Side-chain changes in an antibody Fv against a bacterial cupin domain protein

The target is a cupin domain-containing protein from Bacilli, and the sequence shown may be a single domain of it.

Target sequence: MKKISTANHLGEKNKHVEKVLSLANADVVNIQLKAGEEIPEHDSKRDVVIVIRQGEVKFTVEGNEVHLREGDFLQLNPVEKHSLTAISEIDIVVFQIVAGE

The binder is an antibody Fv with one heavy and one light variable domain.

Starting design: VH: EVQLQQSGAELVRPGALVKLSCKASGFSITSRQIHWVKQRPEQGLELIGWIDPQADEIIYDPKFQDKASITADTSSNTAYLQLSSLTSEDTAVYYCARMGQAAYGYWGQGTTLTVSS VL: DIKMTQSPSSMSASLGESVTITCKASRDVEIFVSWYQQKPWKSPKTLIYYMDDLDDGVPSRFSGSGSGQDYSLTISSLESDDTATYYCLQTITKLPTFGSGTKLELK

The two are predicted to dock like this:
Amino acid sequence: MKKISTANHLGEKNKHVEKVLSLANADVVNIQLKAGEEIPEHDSKRDVVIVIRQGEVKFTVEGNEVHLREGDFLQLNPVEKHSLTAISEIDIVVFQIVAGE
Amino acid sequence: EVQLQQSGAELVRPGALVKLSCKASGFSITSRQIHWVKQRPEQGLELIGWIDPQADEIIYDPKFQDKASITADTSSNTAYLQLSSLTSEDTAVYYCARMGQAAYGYWGQGTTLTVSS
Amino acid sequence: DIKMTQSPSSMSASLGESVTITCKASRDVEIFVSWYQQKPWKSPKTLIYYMDDLDDGVPSRFSGSGSGQDYSLTISSLESDDTATYYCLQTITKLPTFGSGTKLELK
């Protein structure tokens, strides 16, 4: 059993991206952004599930904009390109799960 | 299979203009950014710039803003790097690479450009 | 622009040893660091992306680590085939930048 607590880093930096847990078949990443900050287009070979813990964020997925807010989930397939821009200060958790055959 | 096939070696005179090609197979260049990387003899790697044909976006490193022109022809699935006002400083190997997973997972074989009188 | 300061610029090592190559970014690049191996007259090859994820087919004796501004590539159990130049790259911005390279030579 492991308890993982994620401190807020936005008092000292504009962007925070941290791999907070690594399992054999999944990684968990915490992303924190100040309003207006962005992460440029990237993708993953894994299935991706994104949970908005705080704030409002715009994702662009394969050219399509999706607005997400606290409590929303976003599922991305392997190799779907995406970028994000924080509309407010945000905290999100990203689950990257080894894709099935 | 993903491949990037680059055009052959070039020997050109100072002041000339050259256009290098990078033909993709196994994917559409509209689906990924194509980056161009310069490497002078026995030197490191440096980004020239990149093109995203889907987004109609082109970005240059400021060092190459007045030297390079990056284009793509989606019908032939080919990206191009044009270099102008060539000098000996442009003698290098030029690579194209595909961006994915926030890294360069696929590289062309490189094109050697020699600028000589 | 983000500058990637890579060190050492060159090194020699013996078979079976472990070596560590470092990259220091001029500002936080978070996990958006990748590592490349380039052998003479060849295109670069991806070793590691997202700081510590091995690319397909890369032996587990290659490993990455780091956070914020400080990143490392460690190569354990060195083999003669590891003679190459190694580069880091940041991709946290729309203008990726390479480190200057580390030439590794096996005795």

The site on the target combines strand residues, including Lys15, Val17, Lys19 and Ile39, with loop residues Lys13, Pro40 through Arg46, Val79 and Lys81. Numbering is sequential along each chain and follows no antibody scheme. All structures and binding effects described here are computed, and none is measured.

Each candidate makes one change to the template, the best design so far, and is compared with it. The first template is the starting design.

1. Heavy R32K underperforms the template by a wide margin in silico and is dropped. In CDR-H1, arginine forms a salt bridge with target Asp43, hydrogen-bonds to the Val79 backbone and rests against Lys81. Lysine keeps the first two contacts but loses the third. Elsewhere, light Phe32 leaves target His42 and the heavy chain gains two polar contacts, a mixed picture that does not explain so large an effect.

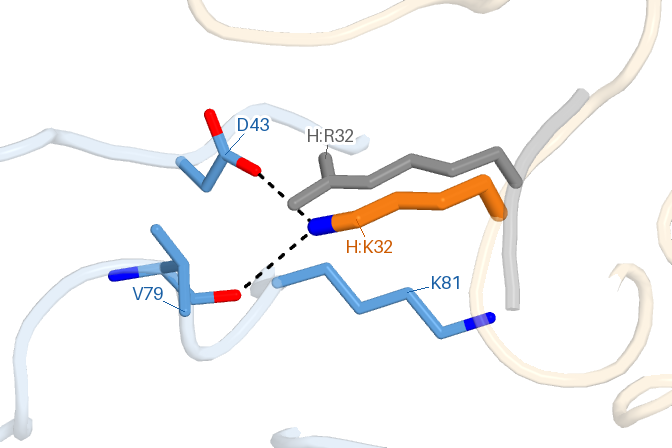
Heavy R32K, with the old side chain in gray, the new one in orange, and target Asp43, Val79 and Lys81 in blue. Throughout, dashed lines are the polar contacts of just the one model drawn; the discussion ignores those that don't recur across predictions.

2. Light E30H is computed to be favorable and becomes the template. This CDR-L1 glutamate pairs with target Lys13, touches His16 and Val17, and hydrogen-bonds to the Val17 backbone. Histidine gives up both polar contacts and lies against target Lys15 and Val17. Among other shifts, light Tyr50 and Ile92 now reach target His42 and Pro40, respectively. Packing may be worth more here than a salt bridge, whose charges must shed water to pair.

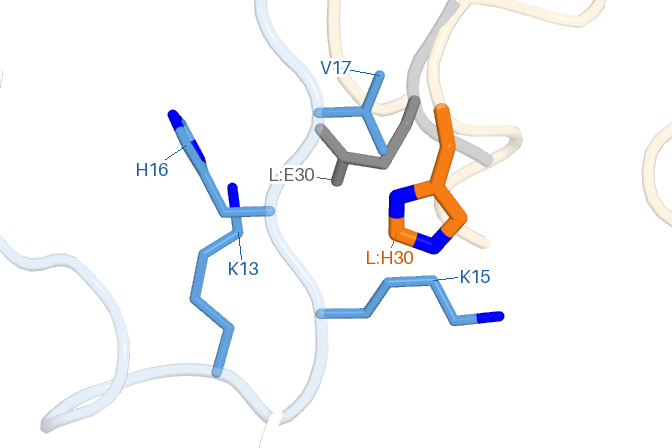
Light E30H with target Lys13, Lys15, His16 and Val17.

3. Light D56P is computed to be strongly unfavorable, so the template stands. Aspartate in CDR-L2 forms a salt bridge with target Lys45, whereas proline finds no lasting contact. The lost charge may contribute, as may the restriction that proline places on the backbone.

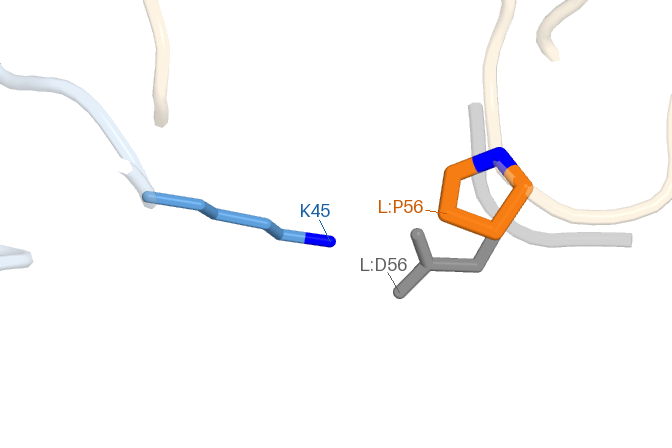
Light D56P with target Lys45.

4. Light D55L underperforms in silico and is set aside. This neighboring aspartate also pairs with target Lys45. Leucine makes no stable contact, and the bridge from light Asp56 disappears too. A hydrophobic side chain seems poorly suited to the surroundings of this lysine's charged tip.

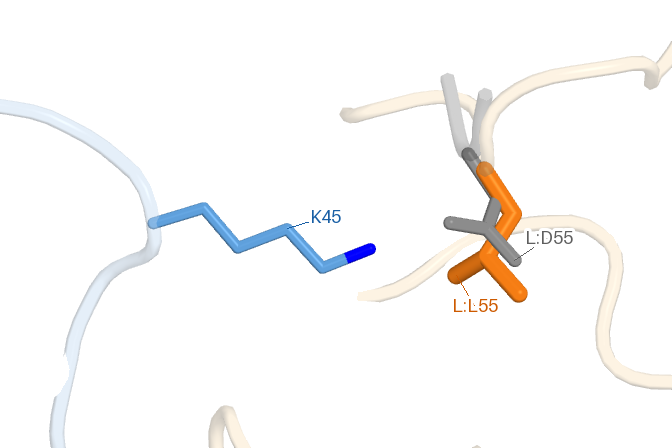
Light D55L with target Lys45.

5. Light H30L outperforms the template in silico and replaces it. Leucine sits against target Lys15 and Val17 just as histidine does, so the contacts alone do not explain the gain. An aliphatic side chain plausibly fits better against valine and the hydrocarbon stem of lysine. Heavy Arg32 also stops touching target Lys81, which suggests that this contact is dispensable.

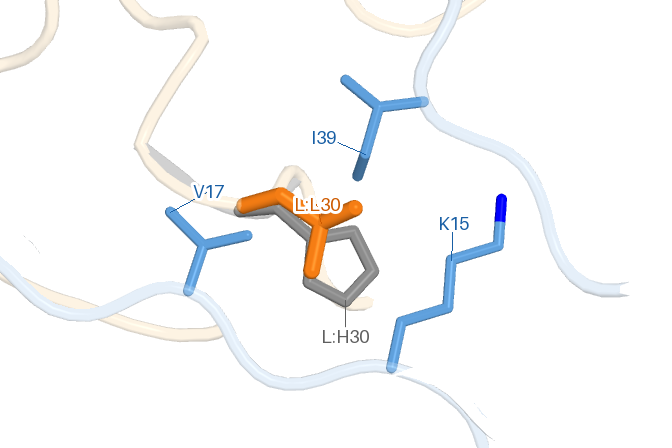
Light H30L with target Lys15, Val17 and Ile39.

6. Heavy Q101G is computed to be highly unfavorable and is discarded. In CDR-H3, glutamine hydrogen-bonds to target Asp43 through both backbone and side chain, and lies along Asp43, Ser44 and Lys45. Glycine retains only the backbone bond, so the missing side-chain interactions are the likely cost.

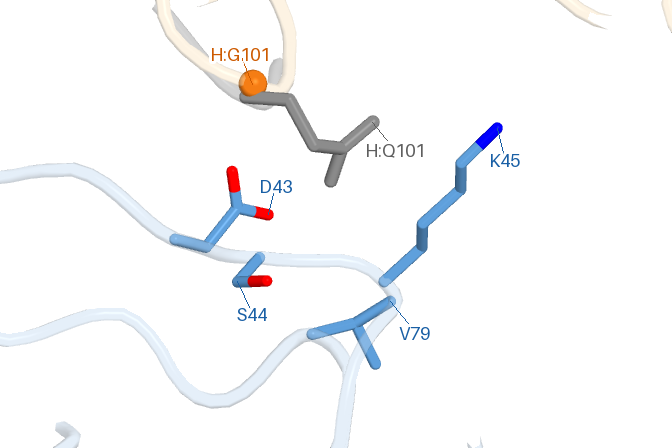
Heavy Q101G with target Asp43, Ser44, Lys45 and Val79.

7. With light L30Y, the candidate greatly underperforms in silico, and leucine stays. Tyrosine keeps the contacts with target Lys15 and Val17, reaches His16 and hydrogen-bonds to the Lys15 backbone. However, light Phe32 loses target Ile39 and His42, and light Tyr50 also loses His42. The large ring appears to gain its contacts at its neighbors' expense.

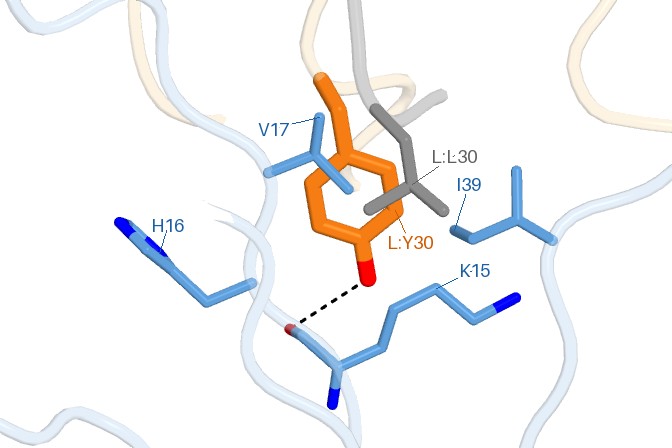
Light L30Y with target Lys15, His16, Val17 and Ile39.

8. Heavy Q101V underperforms severely in silico and is not kept. Valine preserves the backbone bond to target Asp43 and still touches Asp43 and Lys45, but glutamine's side-chain hydrogen bond and its Ser44 contact are gone. A short, branched, nonpolar group apparently cannot stand in for the long amide.

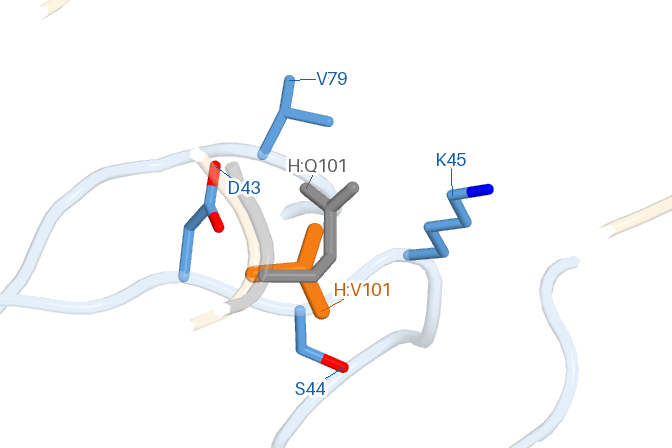
Heavy Q101V with target Asp43, Ser44, Lys45 and Val79.

9. Light F32R is computed to be very unfavorable, leaving the template unchanged. The CDR-L1 phenylalanine nestles against target Ile39 and His42. Arginine hydrogen-bonds to His42 and to the backbone of Pro40 and Glu41, and touches Pro40 and His42, but abandons Ile39. The new polar contacts seem not to repay the lost aromatic packing.

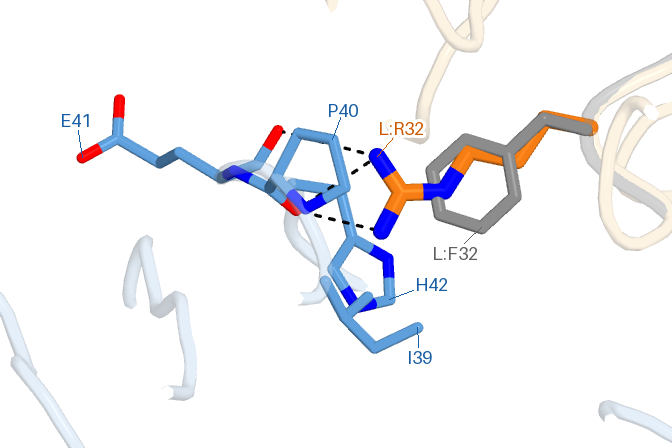
Light F32R with target Ile39, Pro40, Glu41 and His42.

10. Light F32L falls far below the template in silico and is dropped. Leucine loses the ring's contacts with target Ile39 and His42 and only grazes Pro40. The salt bridge from light Asp53 to target Arg46 also goes. Hydrophobicity alone therefore looks insufficient, and both replacements point to a need for phenylalanine's size and flat shape.

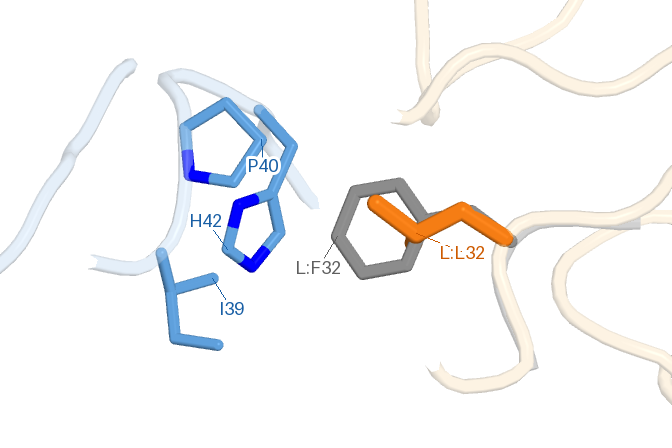
Light F32L with target Ile39, Pro40 and His42.

11. Light Y49E is computed to be strongly unfavorable and is not carried forward. This framework tyrosine, just before CDR-L2, only brushes target Lys45. With glutamate, the complex cannot be modelled reliably, so there are no new contacts to interpret. The tyrosine may support the nearby binding loops, though that is conjecture.

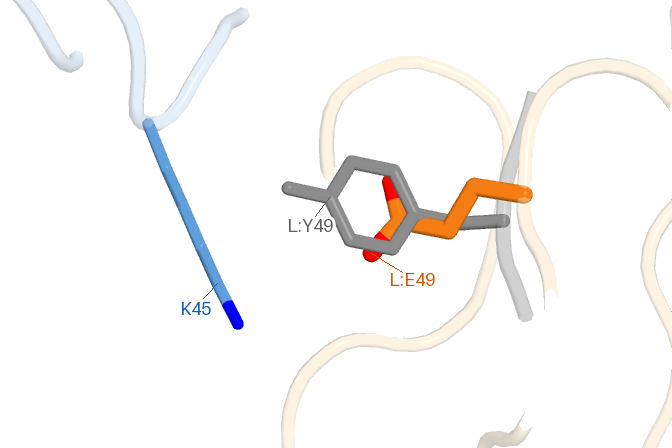
Light Y49E with target Lys45.

12. Heavy Q101N underperforms in silico, so glutamine remains. Asparagine keeps the backbone bond to target Asp43 and the Lys45 contact, and adds a hydrogen bond to the Lys45 backbone, while light Tyr49 also engages that lysine. Being one methylene shorter probably costs it the side-chain bond to Asp43 and the packing along Asp43 and Ser44.

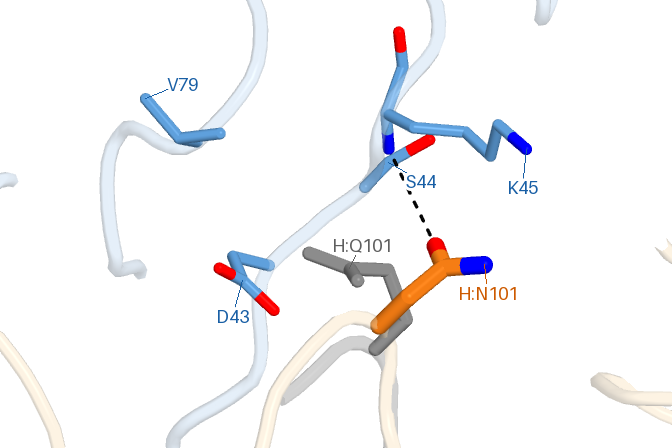
Heavy Q101N with target Asp43, Ser44, Lys45 and Val79.

13. Light D56E is computed to be roughly neutral, and the template keeps aspartate. In the current template, light Asp56 only skims target Lys45, and glutamate makes no persistent contact. Light Asp53 loses its bridge to target Arg46 without evident cost. Such tolerance suggests that the proline penalty involves more than the loss of a direct contact.

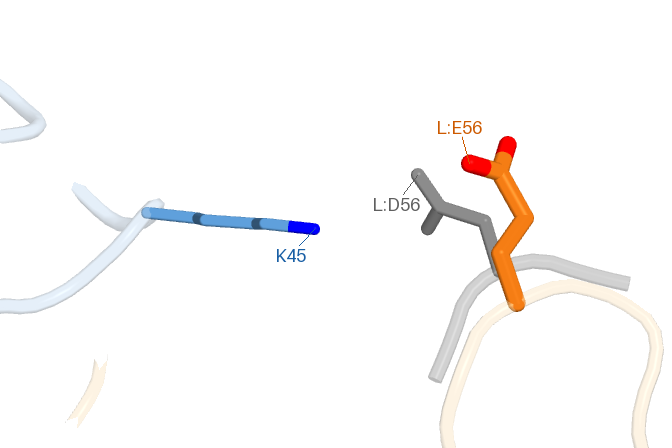
Light D56E with target Lys45.

14. Heavy Q101F is computed to be unfavorable and is set aside. Phenylalanine maintains the backbone bond and the packing along target Asp43, Ser44 and Lys45, and extends to Val79. It cannot supply the side-chain hydrogen bond to Asp43, and the broader contact seems to compensate only in part.

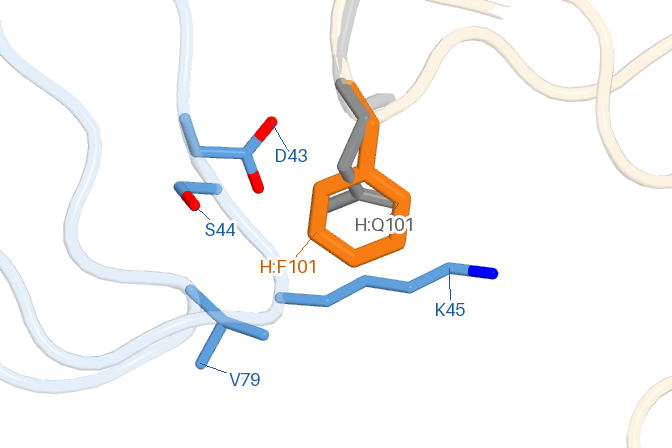
Heavy Q101F with target Asp43, Ser44, Lys45 and Val79.

15. Heavy R32K, now on the template carrying light Leu30, underperforms in silico and is again dropped. Here arginine's one contact is its salt bridge with target Asp43, which lysine scarcely reaches. Arginine's length and broad guanidinium group may suit this spot in both backgrounds, although the bridge breaks only in this one.

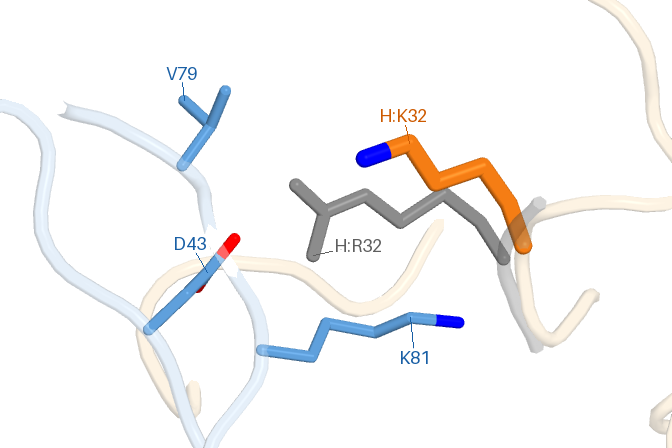
Heavy R32K with target Asp43, Val79 and Lys81.

16. Light D55N performs on a par with the template in silico and is not adopted. The salt bridge to target Lys45 dwindles to a glancing contact. Since asparagine is tolerated and leucine is not, a small polar side chain may matter more here than the charge itself.

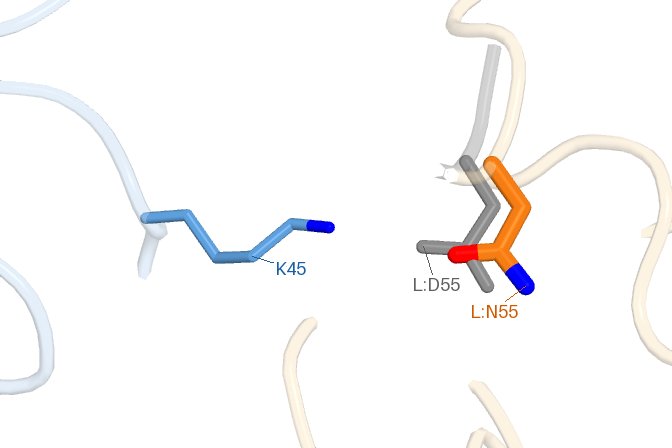
Light D55N with target Lys45.

17. Heavy Q101I underperforms by a large margin in silico and is discarded. Isoleucine still lies along target Asp43, Ser44 and Lys45, but both hydrogen bonds to Asp43 vanish. Light Tyr50 and Asp53 also lose target His42 and Arg46, respectively. As with valine, nonpolar branching close to the backbone appears to fit badly.

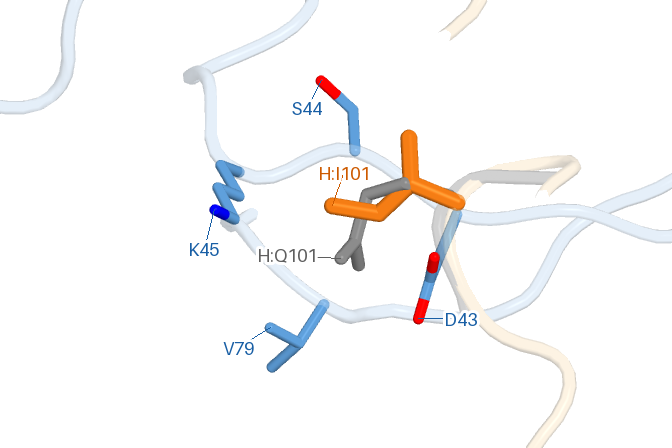
Heavy Q101I with target Asp43, Ser44, Lys45 and Val79.

The best design overall is candidate 5, which differs from the start only by light E30L, reached by way of histidine. It far outperforms the starting design in silico, and its interface is predicted with confidence.

Final design: VH: EVQLQQSGAELVRPGALVKLSCKASGFSITSRQIHWVKQRPEQGLELIGWIDPQADEIIYDPKFQDKASITADTSSNTAYLQLSSLTSEDTAVYYCARMGQAAYGYWGQGTTLTVSS VL: DIKMTQSPSSMSASLGESVTITCKASRDVLIFVSWYQQKPWKSPKTLIYYMDDLDDGVPSRFSGSGSGQDYSLTISSLESDDTATYYCLQTITKLPTFGSGTKLELK

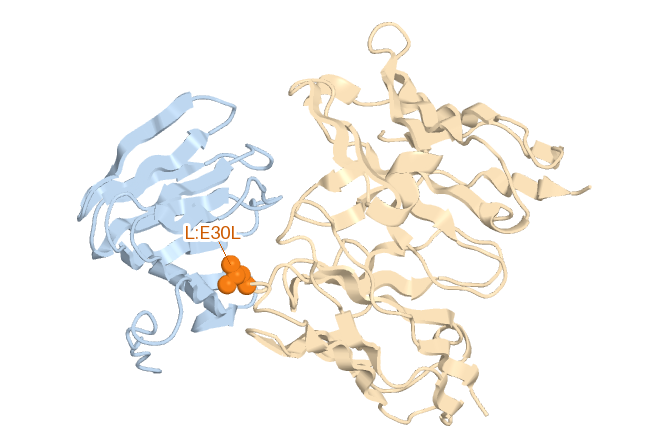
The final complex, with the target in pale blue, the binder in pale orange and the side chain changed by light E30L as orange spheres.

On the target's strands, the predictions favor well-fitted nonpolar packing. Light position 30 does best with leucine against target Lys15 and Val17, ahead of histidine, glutamate and the bulky tyrosine. Light position 32 needs phenylalanine, among the residues tried, to cover target Ile39 and His42. The contacts of light Tyr50 through Asp53 with target Lys19 also belong to the modelled interface, but no candidate changes those residues.

Along the target's loop, the predictions favor polar side chains with the reach to engage Asp43: glutamine at heavy 101 and arginine at heavy 32. Near target Lys45 there is more latitude, with aspartate or asparagine at light 55 and either acid at light 56. The computed results argue against glycine or beta-branched residues at heavy 101, leucine at light 55, proline at light 56 and glutamate in place of light Tyr49. They also warn against adding hydrogen bonds or bulk at the cost of existing packing.